Tuning an antibody against a ParB/Sulfiredoxin domain

The surface this antibody covers is largely greasy: a leucine-rich helix, neighbouring strands and a loop running into a short second helix, with charged residues around the rim. It belongs to a ParB/Sulfiredoxin domain-containing protein from Burkholderiales.

Target sequence: MREERLDPLLVQLVAQGATLEESHRDGRRYTLIAGHQRLPISAVLGVKLEREGHIRPLCRLSSKTLWVASN

Starting antibody Fv: VH: EVQLVESGGGLVKPGGSLRLSCAASGFTFSDYAMSWVRQTPEKRLEWVATISEDGSDKYFPDSVQGRFTISRDNAKNSLYLQMNSLRAEDTAVYYCARNPLFIPYAFFASWGQGTTVTVSS VL: DIVMTQTPLSLSVTPGQPASISCKSSQSVATFLTLIFLNWYLQKPGQSPQLLIYLNSYRASGVPDRFSGSGSGTDFTLKISRVEAEDVGVYYCLQPSEDPSTFGGGTKVEIK

The two are predicted to dock like this:
Amino acid sequence: MREERLDPLLVQLVAQGATLEESHRDGRRYTLIAGHQRLPISAVLGVKLEREGHIRPLCRLSSKTLWVASN
Amino acid sequence: EVQLVESGGGLVKPGGSLRLSCAASGFTFSDYAMSWVRQTPEKRLEWVATISEDGSDKYFPDSVQGRFTISRDNAKNSLYLQMNSLRAEDTAVYYCARNPLFIPYAFFASWGQGTTVTVSS
Amino acid sequence: DIVMTQTPLSLSVTPGQPASISCKSSQSVATFLTLIFLNWYLQKPGQSPQLLIYLNSYRASGVPDRFSGSGSGTDFTLKISRVEAEDVGVYYCLQPSEDPSTFGGGTKVEIK
Repeated sequence: MREERLDPLLVQLVAQGATLEESHRDGRRYTLIAGHQRLPISAVLGVKLEREGHIRPLCRLSSKTLWVASN
Repeated sequence: EVQLVESGGGLVKPGGSLRLSCAASGFTFSDYAMSWVRQTPEKRLEWVATISEDGSDKYFPDSVQGRFTISRDNAKNSLYLQMNSLRAEDTAVYYCARNPLFIPYAFFASWGQGTTVTVSS
Repeated sequence: DIVMTQTPLSLSVTPGQPASISCKSSQSVATFLTLIFLNWYLQKPGQSPQLLIYLNSYRASGVPDRFSGSGSGTDFTLKISRVEAEDVGVYYCLQPSEDPSTFGGGTKVEIK
């Protein structure tokens, strides 16, 4: 199975208002957040979302960055 | 293409130990959480273990907790399952599985061909 | 543990006819927003399982559009709009996100 189908779905979730928490406490980790729901994702996808311009930083805390959809 | 090749299965007596290996190729192994899933003689599928990309997090169901250990060597593109205190109910075909990046645990997106473990007196 | 119950246990289908497989969970499966954490796998004779449908309704790469998944809460259905010979095998549902991840017991599909 190829990963390209999951990338469009992740982009769609962020566009619909899920935020992405980047944490460096225990290595670089990314978590999708929607209200009280949390879903961990691979750092590879978090970096790809940023590199491809789908997310922008909302705020930066000492060990965390919160990302939101670029548009 | 993704390839997962399991080895190390065999016949073992109850209480014995066995170590399974999975050789991975065709992808960047260290980017993916990996799992073991087994299929019993009754054809039931059961999740057995999951390990995170860097090996820092390991997950097991109660049925194998404390008896099985999962590990990986990212330099060798290899996944391992150490099975101790084996029981007859551990008899199964054991599959190595790769989880996708988006849902990195217990999703089992790609499977190997399996290695057979038989626990019998 | 979430118990996943599949019906029927086996299904014999004339080629070209539809097939429907039920998967019922003992409690609601996990969700994230509109995503429903319910997968379907096909194990063809002599092969390992392969991912068919993920997150309830998304087809894995290379899976024909005659396969579709639907449902919510505790009731899920895999449909094959027109069964072909290559669709023979055992179908399994999985909830992959509530610890421990659990599979259904399987539904064997064969051609009559």

The structures and binding outcomes here all come from computer prediction, not experiment. Numbering runs sequentially along each chain, not by an antibody scheme. Antibody residues are labelled heavy-chain or light-chain, and all others are the target's. The starting antibody is the first lead.

Q: Heavy-chain Leu101Ile alters a residue touching Glu3, Ser42, Val44 and Leu45, and light-chain Tyr54Asp one resting on Met1 and Leu6. True or false: this design binds less tightly than the current lead.

A: False; predicted binding is roughly equal, and the lead stays. The isoleucine keeps Val44 and Leu45 but loses Glu3. The aspartate forms a salt bridge with Arg5, perhaps offsetting lost packing.

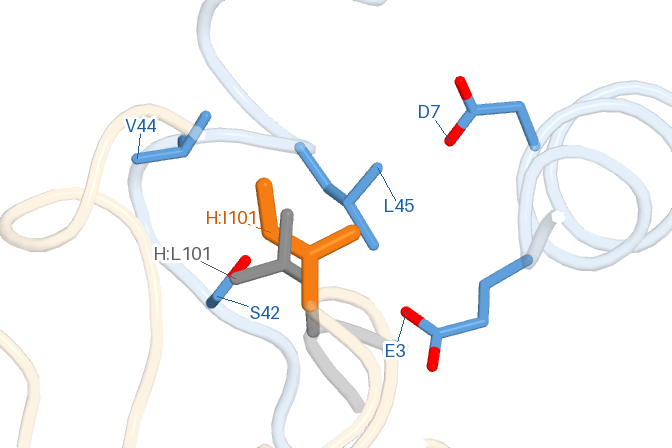
Heavy-chain Leu101Ile near Ser42, Val44 and Leu45, with the old side chain gray, the new orange and target residues blue. Only one of the repeated predictions is pictured each time, with dashes for its possible hydrogen bonds; only those that persist from model to model count as bonds in the text.

Q: Light-chain Phe32 lies against Leu13, Leu32 to Ala34 and Gln37 to Leu39; light-chain Leu33 meets Ala34 and Gln37, and light-chain Tyr58 meets Leu9. Do light-chain Phe32Tyr, Leu33Arg and Tyr58Lys favour or disfavour binding?

A: They disfavour it in the prediction. No reliable pose emerges, though a hydroxyl and two positive charges plausibly suit these greasy spots poorly.

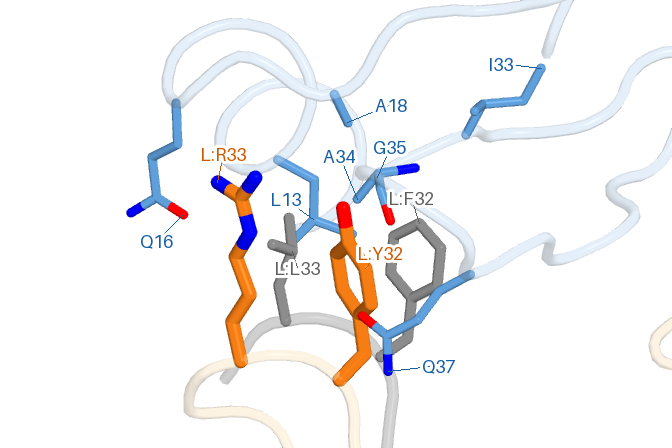
Light-chain Phe32Tyr and Leu33Arg overlaid on the earlier pose, near Leu13, Ala34 and Gln37.

Q: Heavy-chain Ala33Tyr changes a residue without steady contact, heavy-chain Pro100Gly one touching Met1 and Leu6, and light-chain Phe37His one touching Leu39. Is this design a tighter or looser binder than the current lead?

A: Tighter, as modelled, and all three carry forward. Only the histidine contacts the target, still at Leu39, but the pose shifts. Heavy-chain Ile103 gains packing on Leu39 and a backbone hydrogen bond with Pro40, while heavy-chain Tyr59 bonds to Arg29. Glycine's flexibility may let the loop resettle.

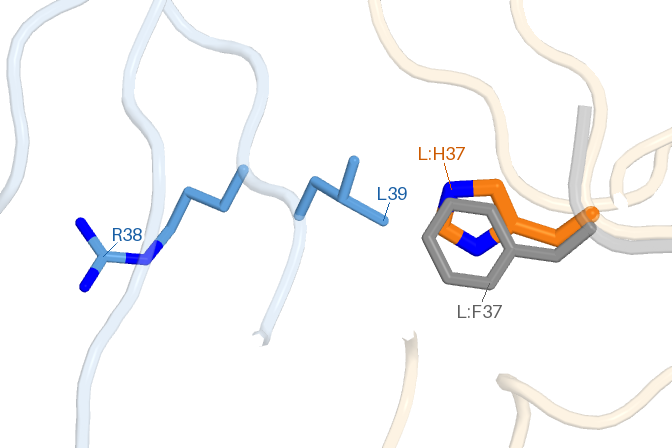
Light-chain Phe37His beside Arg38 and Leu39, with the old binder overlaid on the new pose.

Q: Light-chain His37Phe and Tyr58Asn replace residues on Leu39 and Leu9 respectively; heavy-chain Ala109Asp and light-chain Pro96Ile replace ones without steady contact. Is binding enhanced?

A: No, predicted binding is diminished. The phenylalanine holds Leu39 and the asparagine grazes Leu9. The contacts just gained by heavy-chain Ile103 and Tyr59 disappear, which may explain the decline.

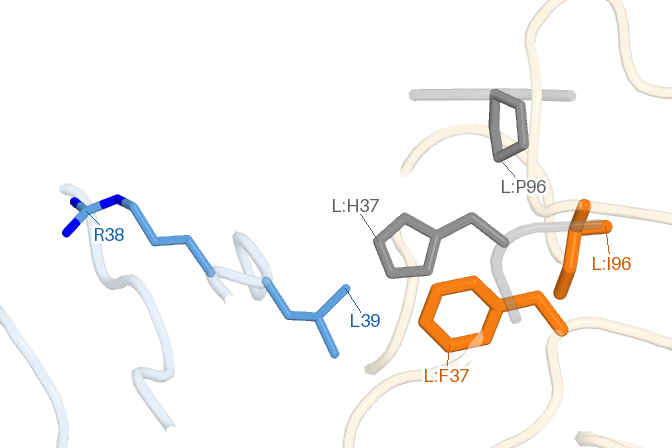
Light-chain His37Phe and Pro96Ile, shown with Arg38 and Leu39.

Q: Heavy-chain Tyr59Glu replaces a hydrogen-bond partner of Arg29, light-chain Phe32Ser the ring between Leu13 and the strands, and light-chain His37Phe a Leu39 contact. Is binding worse or better?

A: Far worse, by prediction, with no dependable pose. Serine is probably too small and polar to stand in for the ring, although the other mutations may contribute.

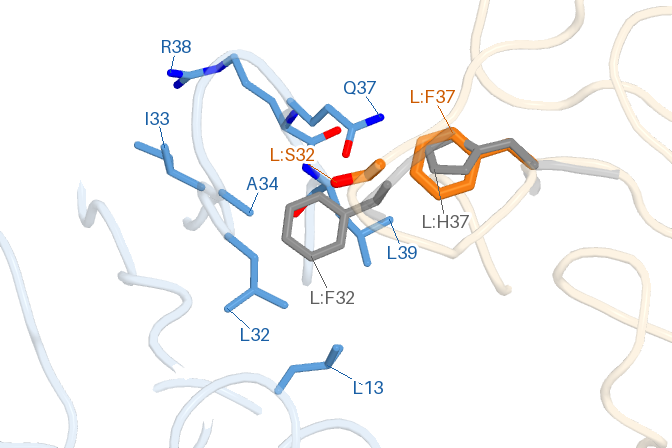
Light-chain Phe32Ser and His37Phe overlaid on the earlier pose, near Leu13, Ala34 and Leu39.

Q: Heavy-chain Phe102Gln changes a ring on Leu39 and Ile41. With it come light-chain Phe32Leu, between Leu13 and the strands, and light-chain His37Phe, on Leu39. Is this design a stronger binder?

A: No, it is predicted to be much weaker and cannot be placed with confidence. Losing two rings around Leu39 likely removes too much hydrophobic packing.

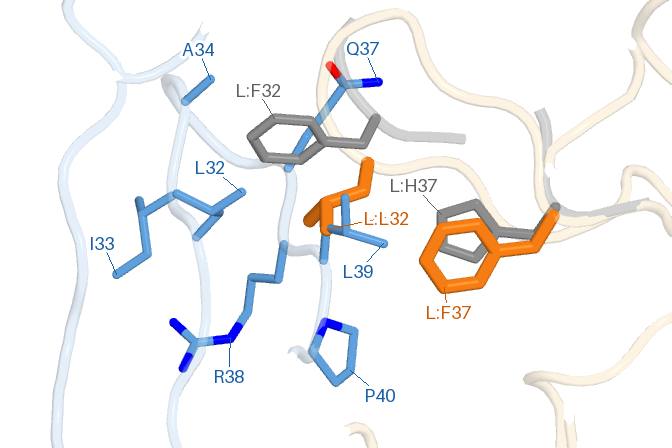
Light-chain Phe32Leu and His37Phe overlaid on the earlier pose, near Ala34, Gln37 and Leu39.

Q: Light-chain Leu33Met alters a residue on Ala34 and Gln37, and light-chain His37Leu one on Leu39. Light-chain Ile36Thr and Pro96Leu alter residues without steady contact. True or false: this design binds less tightly than the current lead.

A: False; it is modelled to bind more tightly, and all four are kept. Methionine retains the backbone hydrogen bond to Gln37 and reaches Gln16 and Ala18, a plausible benefit of its longer, flexible side chain. The leucine at light-chain 37 still touches Leu39, and heavy-chain Phe102 gains Leu9.

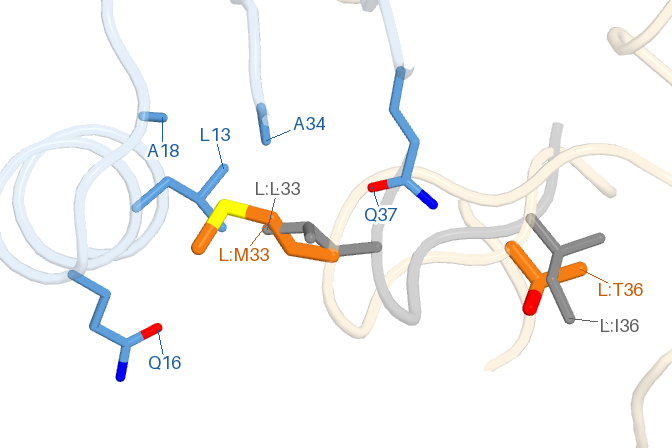
Light-chain Leu33Met and Ile36Thr, shown with Gln16, Ala18, Ala34 and Gln37.

Q: Heavy-chain Phe102 sits among Leu9, Leu10, Leu39 and Ile41, light-chain Leu35 touches Leu9 and Leu13, and light-chain Tyr54 has no steady partner. Do heavy-chain Phe102Ile and light-chain Leu35Met and Tyr54Gln favour or disfavour binding?

A: They disfavour predicted binding. The methionine adds Leu39 and the glutamine finds Leu6, but the isoleucine loses Leu9, suggesting that it spans this hollow less well than a ring.

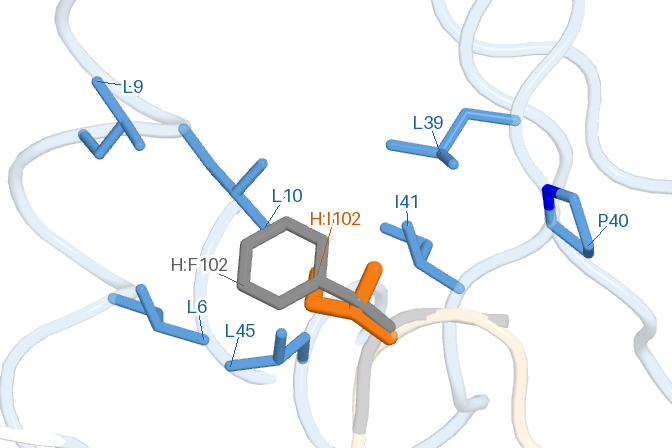
Heavy-chain Phe102Ile among Leu9, Leu10, Leu39 and Ile41.

Q: Heavy-chain Glu53Val replaces a salt-bridge partner of Arg29, heavy-chain Arg98Trp a residue now without steady contact, and heavy-chain Phe102Leu the ring among Leu9, Leu10, Leu39 and Ile41. Tighter or looser than the current lead?

A: Looser, the model says. The salt bridge goes, the tryptophan only brushes Glu3, and the leucine merely skims Leu10, Pro40 and Ile41. Both lost charge pairing and thinner packing could be responsible.

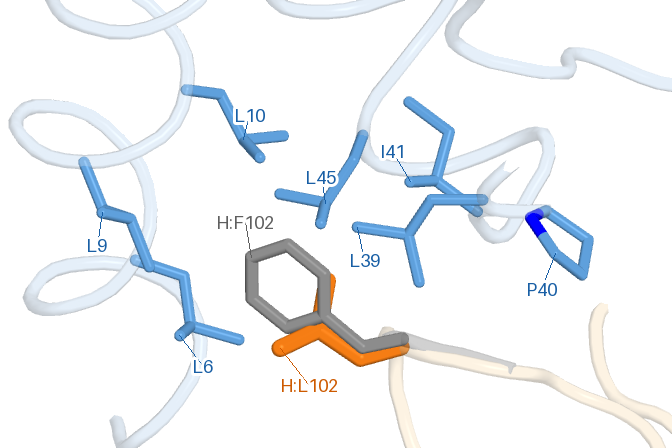
Heavy-chain Phe102Leu near Leu10, Pro40 and Ile41.

Q: Heavy-chain Leu101 packs against Ser42 and Leu45 and bonds backbone to backbone with Ser42. Heavy-chain Pro104 covers Pro40 to Ser42, and heavy-chain Tyr105 touches Pro40. Is binding enhanced by heavy-chain Leu101Phe, Pro104Ala and Tyr105Ala?

A: No, it is greatly diminished in the prediction. The phenylalanine meets Asp7 and Leu45, and only the first alanine keeps contact. The backbone bonds to Ser42 and Pro40 both vanish, so the bulkier ring or trimmed neighbours may unseat the loop.

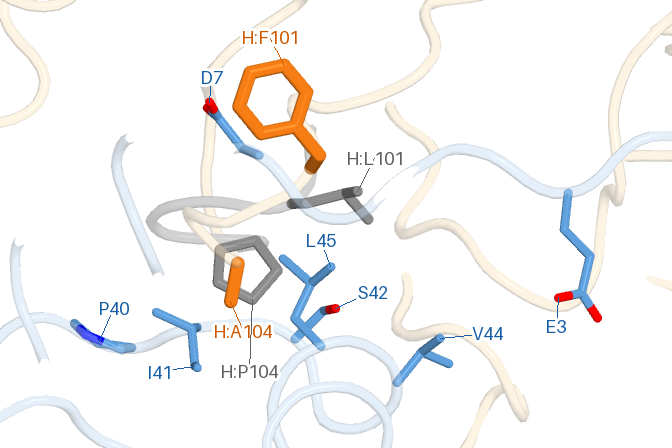
Heavy-chain Leu101Phe and Pro104Ala near Asp7, Pro40, Ser42 and Leu45.

Q: Heavy-chain Leu101Arg changes the residue on Ser42 and Leu45, and heavy-chain Ile103Phe one that packs against Leu39 and bonds to Pro40. Is binding worse or better?

A: Much worse, as computed, and no convincing pose appears. Larger side chains, one of them charged, may not fit where the two backbones approach so closely.

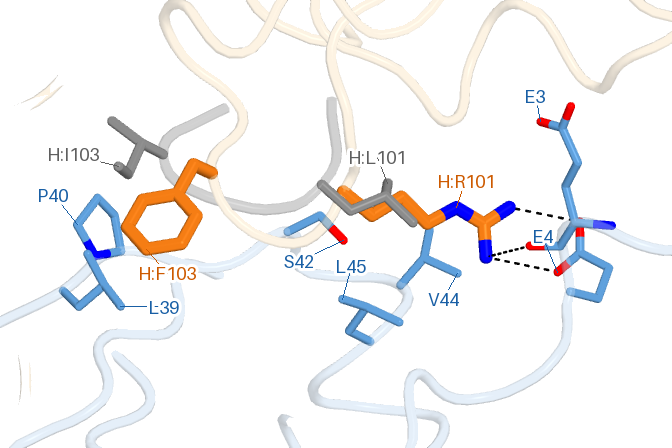
Heavy-chain Leu101Arg and Ile103Phe, shown with Leu39, Pro40, Ser42 and Leu45.

Q: Heavy-chain Pro104Thr alters the residue covering Pro40 to Ser42, heavy-chain Ala106Asn one without steady contact, and light-chain Tyr58Asn one on Leu9. Is this design a stronger binder?

A: Yes, it is predicted to be stronger and becomes the current lead. The threonine keeps Ile41 and Ser42, and the light-chain asparagine keeps Leu9. Heavy-chain Phe102 trades Ile41 for Leu13, which light-chain Phe32 also regains. Removing proline may let the loop lean toward the helix, despite losing its backbone bond to Pro40.

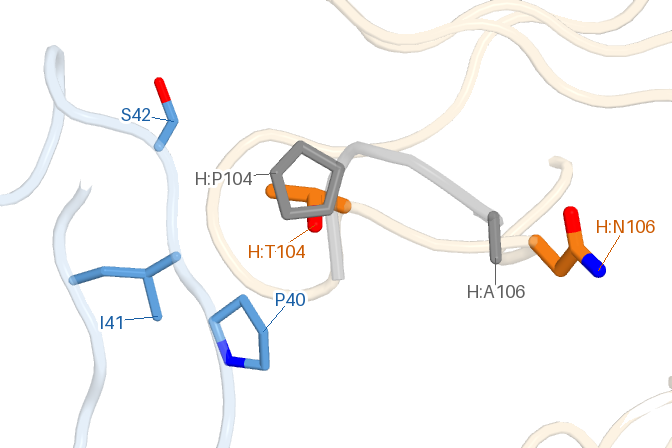
Heavy-chain Pro104Thr and Ala106Asn, shown with Pro40, Ile41 and Ser42.

Q: Heavy-chain Thr104Asn changes the residue on Ile41 and Ser42, and light-chain Phe32Ile the ring between Leu13 and the strands. True or false: this design binds less tightly than the current lead.

A: True, it is expected to bind less tightly. The asparagine makes only glancing contact and the isoleucine keeps just Gln37, apparently lacking the ring's breadth. Light-chain Met33 shifts from Gln16 and Ala18 to Leu32 and Ile33.

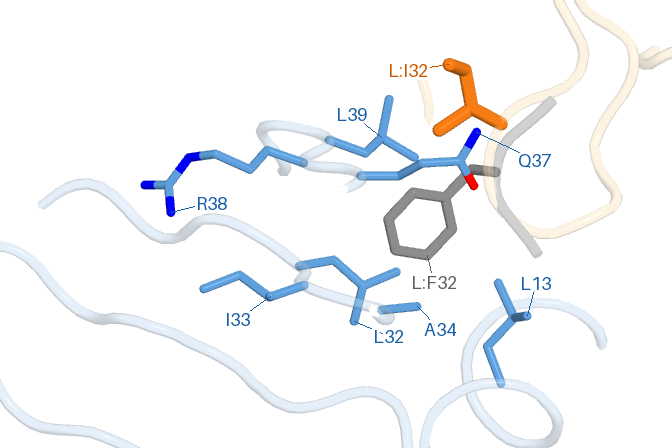
Light-chain Phe32Ile near Leu13, Ala34, Gln37 and Leu39.

Q: Heavy-chain Leu101His and Phe102Tyr alter residues on Ser42, Val44 and Leu45 and on Asp7, Leu9, Leu10 and Leu13, respectively. Light-chain Met33Thr alters one on Leu13, Gln16, Ala18, Ala34 and Gln37, and light-chain Leu55Trp one grazing Leu9. Do they favour or disfavour binding?

A: They strongly disfavour predicted binding, leaving no trustworthy pose. Adding polar groups at three hydrophobic contacts is a likely cause, though the tryptophan could also crowd the helix.

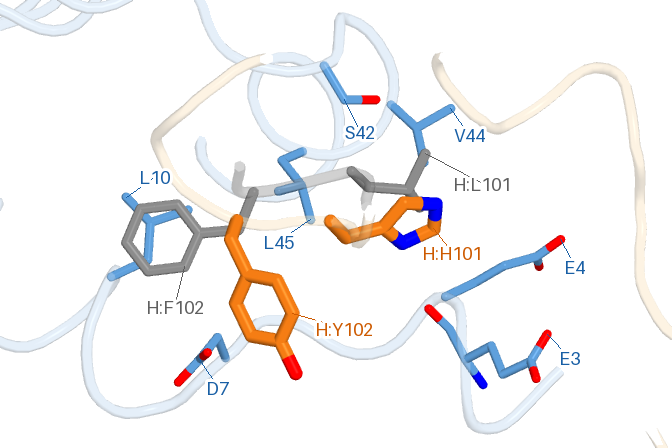
Heavy-chain Leu101His and Phe102Tyr near Asp7, Leu10, Val44 and Leu45.

Q: Heavy-chain Thr104Pro, on Ile41 and Ser42, light-chain Met33Leu, between Leu13 and Gln37, and light-chain Thr36Ile, without steady contact, all restore starting residues. Tighter or looser than the current lead?

A: Looser, by prediction. The leucine misses Gln16 and Ala18, and heavy-chain Phe102 slips from Leu13 back to Ile41. This fits the idea that methionine's reach and a proline-free loop help, without separating the two.

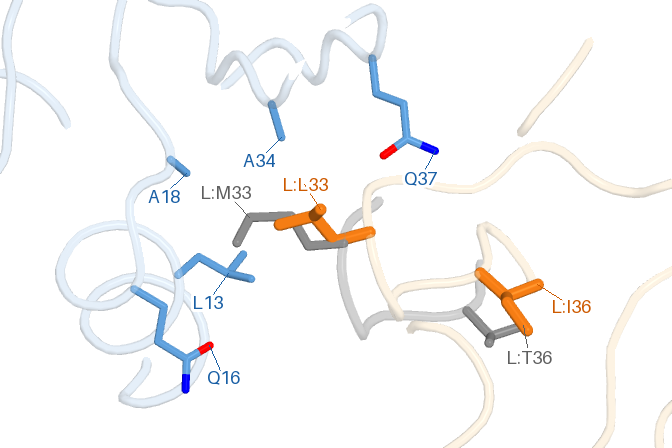
Light-chain Met33Leu and Thr36Ile, shown with Leu13, Gln16, Ala18 and Ala34.

Q: Heavy-chain Arg98Asn changes a residue without steady contact, and heavy-chain Leu101Tyr the one on Ser42, Val44 and Leu45. Is binding enhanced?

A: No, modelled binding falls sharply. The tyrosine just brushes Glu4 and Leu45, and the Ser42 backbone bond is gone. As with phenylalanine, a ring seems to fit badly here.

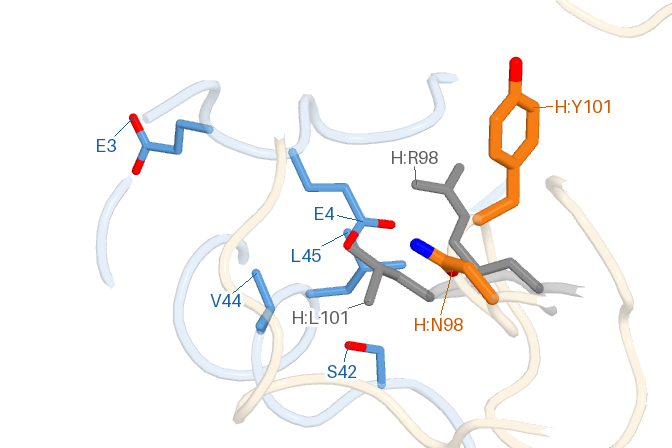
Heavy-chain Leu101Tyr and Arg98Asn, shown with Glu4, Ser42 and Leu45.

Q: Heavy-chain Ser56Gly replaces a hydrogen-bond partner of Arg29, and light-chain Leu37His a residue that now lacks steady contact. Is binding worse or better?

A: Better, in the prediction, and both mutations are kept. The glycine has no steady partner, the histidine lightly touches Leu39, and light-chain Thr31 gains a hydrogen bond to Gln37. These small shifts do not clearly explain the gain.

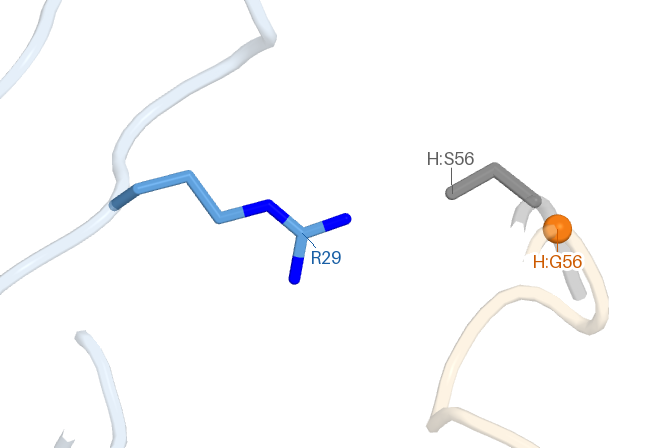
Heavy-chain Ser56Gly near Arg29.

Q: Heavy-chain Phe27Leu and Glu53Asn alter residues currently without steady contact, and heavy-chain Leu101Ile the one on Glu4, Ser42, Val44 and Leu45. Is this design a stronger binder?

A: No, it is predicted to be weaker. The isoleucine keeps the Ser42 bond and Leu45 but trades Glu4 and Val44 for Glu3. Since an earlier design tolerated this swap, the other mutations or the changed surroundings may matter.

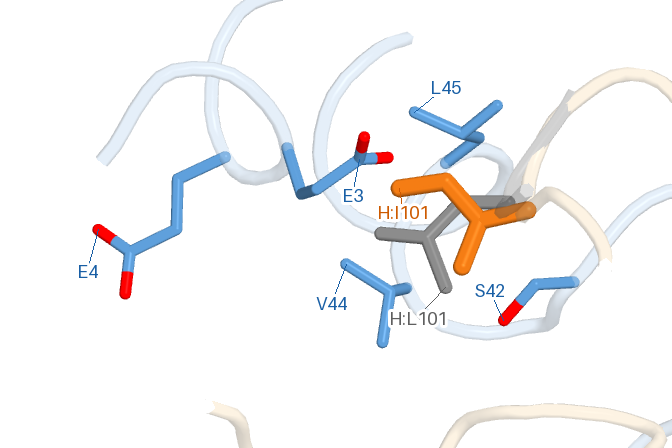
Heavy-chain Leu101Ile near Glu3, Ser42, Val44 and Leu45.

The best design is therefore the lead that introduced heavy-chain Ser56Gly, with a confidently modelled interface and far better predicted binding than the start. It carries heavy-chain Ala33Tyr, Ser56Gly, Pro100Gly, Pro104Thr and Ala106Asn, and light-chain Leu33Met, Ile36Thr, Phe37His, Tyr58Asn and Pro96Leu.

Final sequence: VH: EVQLVESGGGLVKPGGSLRLSCAASGFTFSDYYMSWVRQTPEKRLEWVATISEDGGDKYFPDSVQGRFTISRDNAKNSLYLQMNSLRAEDTAVYYCARNGLFITYNFFASWGQGTTVTVSS VL: DIVMTQTPLSLSVTPGQPASISCKSSQSVATFMTLTHLNWYLQKPGQSPQLLIYLNSNRASGVPDRFSGSGSGTDFTLKISRVEAEDVGVYYCLQLSEDPSTFGGGTKVEIK

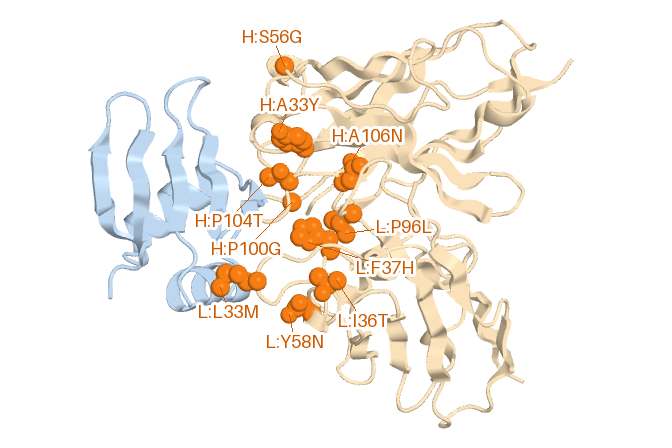
The final complex, with the target pale blue, the antibody pale orange and side chains that differ from the start as orange spheres.

What does this target want? Mutations always came in groups, so individual preferences are inferences. The predictions favour three hydrophobic anchors: phenylalanine at light-chain 32 between Leu13 and the strands, phenylalanine at heavy-chain 102 against Leu9, Leu10 and Leu13, and leucine at heavy-chain 101 on Val44 and Leu45, its backbone bonded to Ser42.

Around these, they favour a long, flexible methionine at light-chain 33, isoleucine at heavy-chain 103 on Leu39, and glycine and threonine in place of the prolines at heavy-chain 100 and 104. At the rim, heavy-chain Asp57 pairs with Arg29, and light-chain Thr31 and Tyr54 bond to Gln37 and Asp7. The changes to avoid, as modelled, are rings or charge at heavy-chain 101, and smaller or more polar replacements for either anchoring phenylalanine.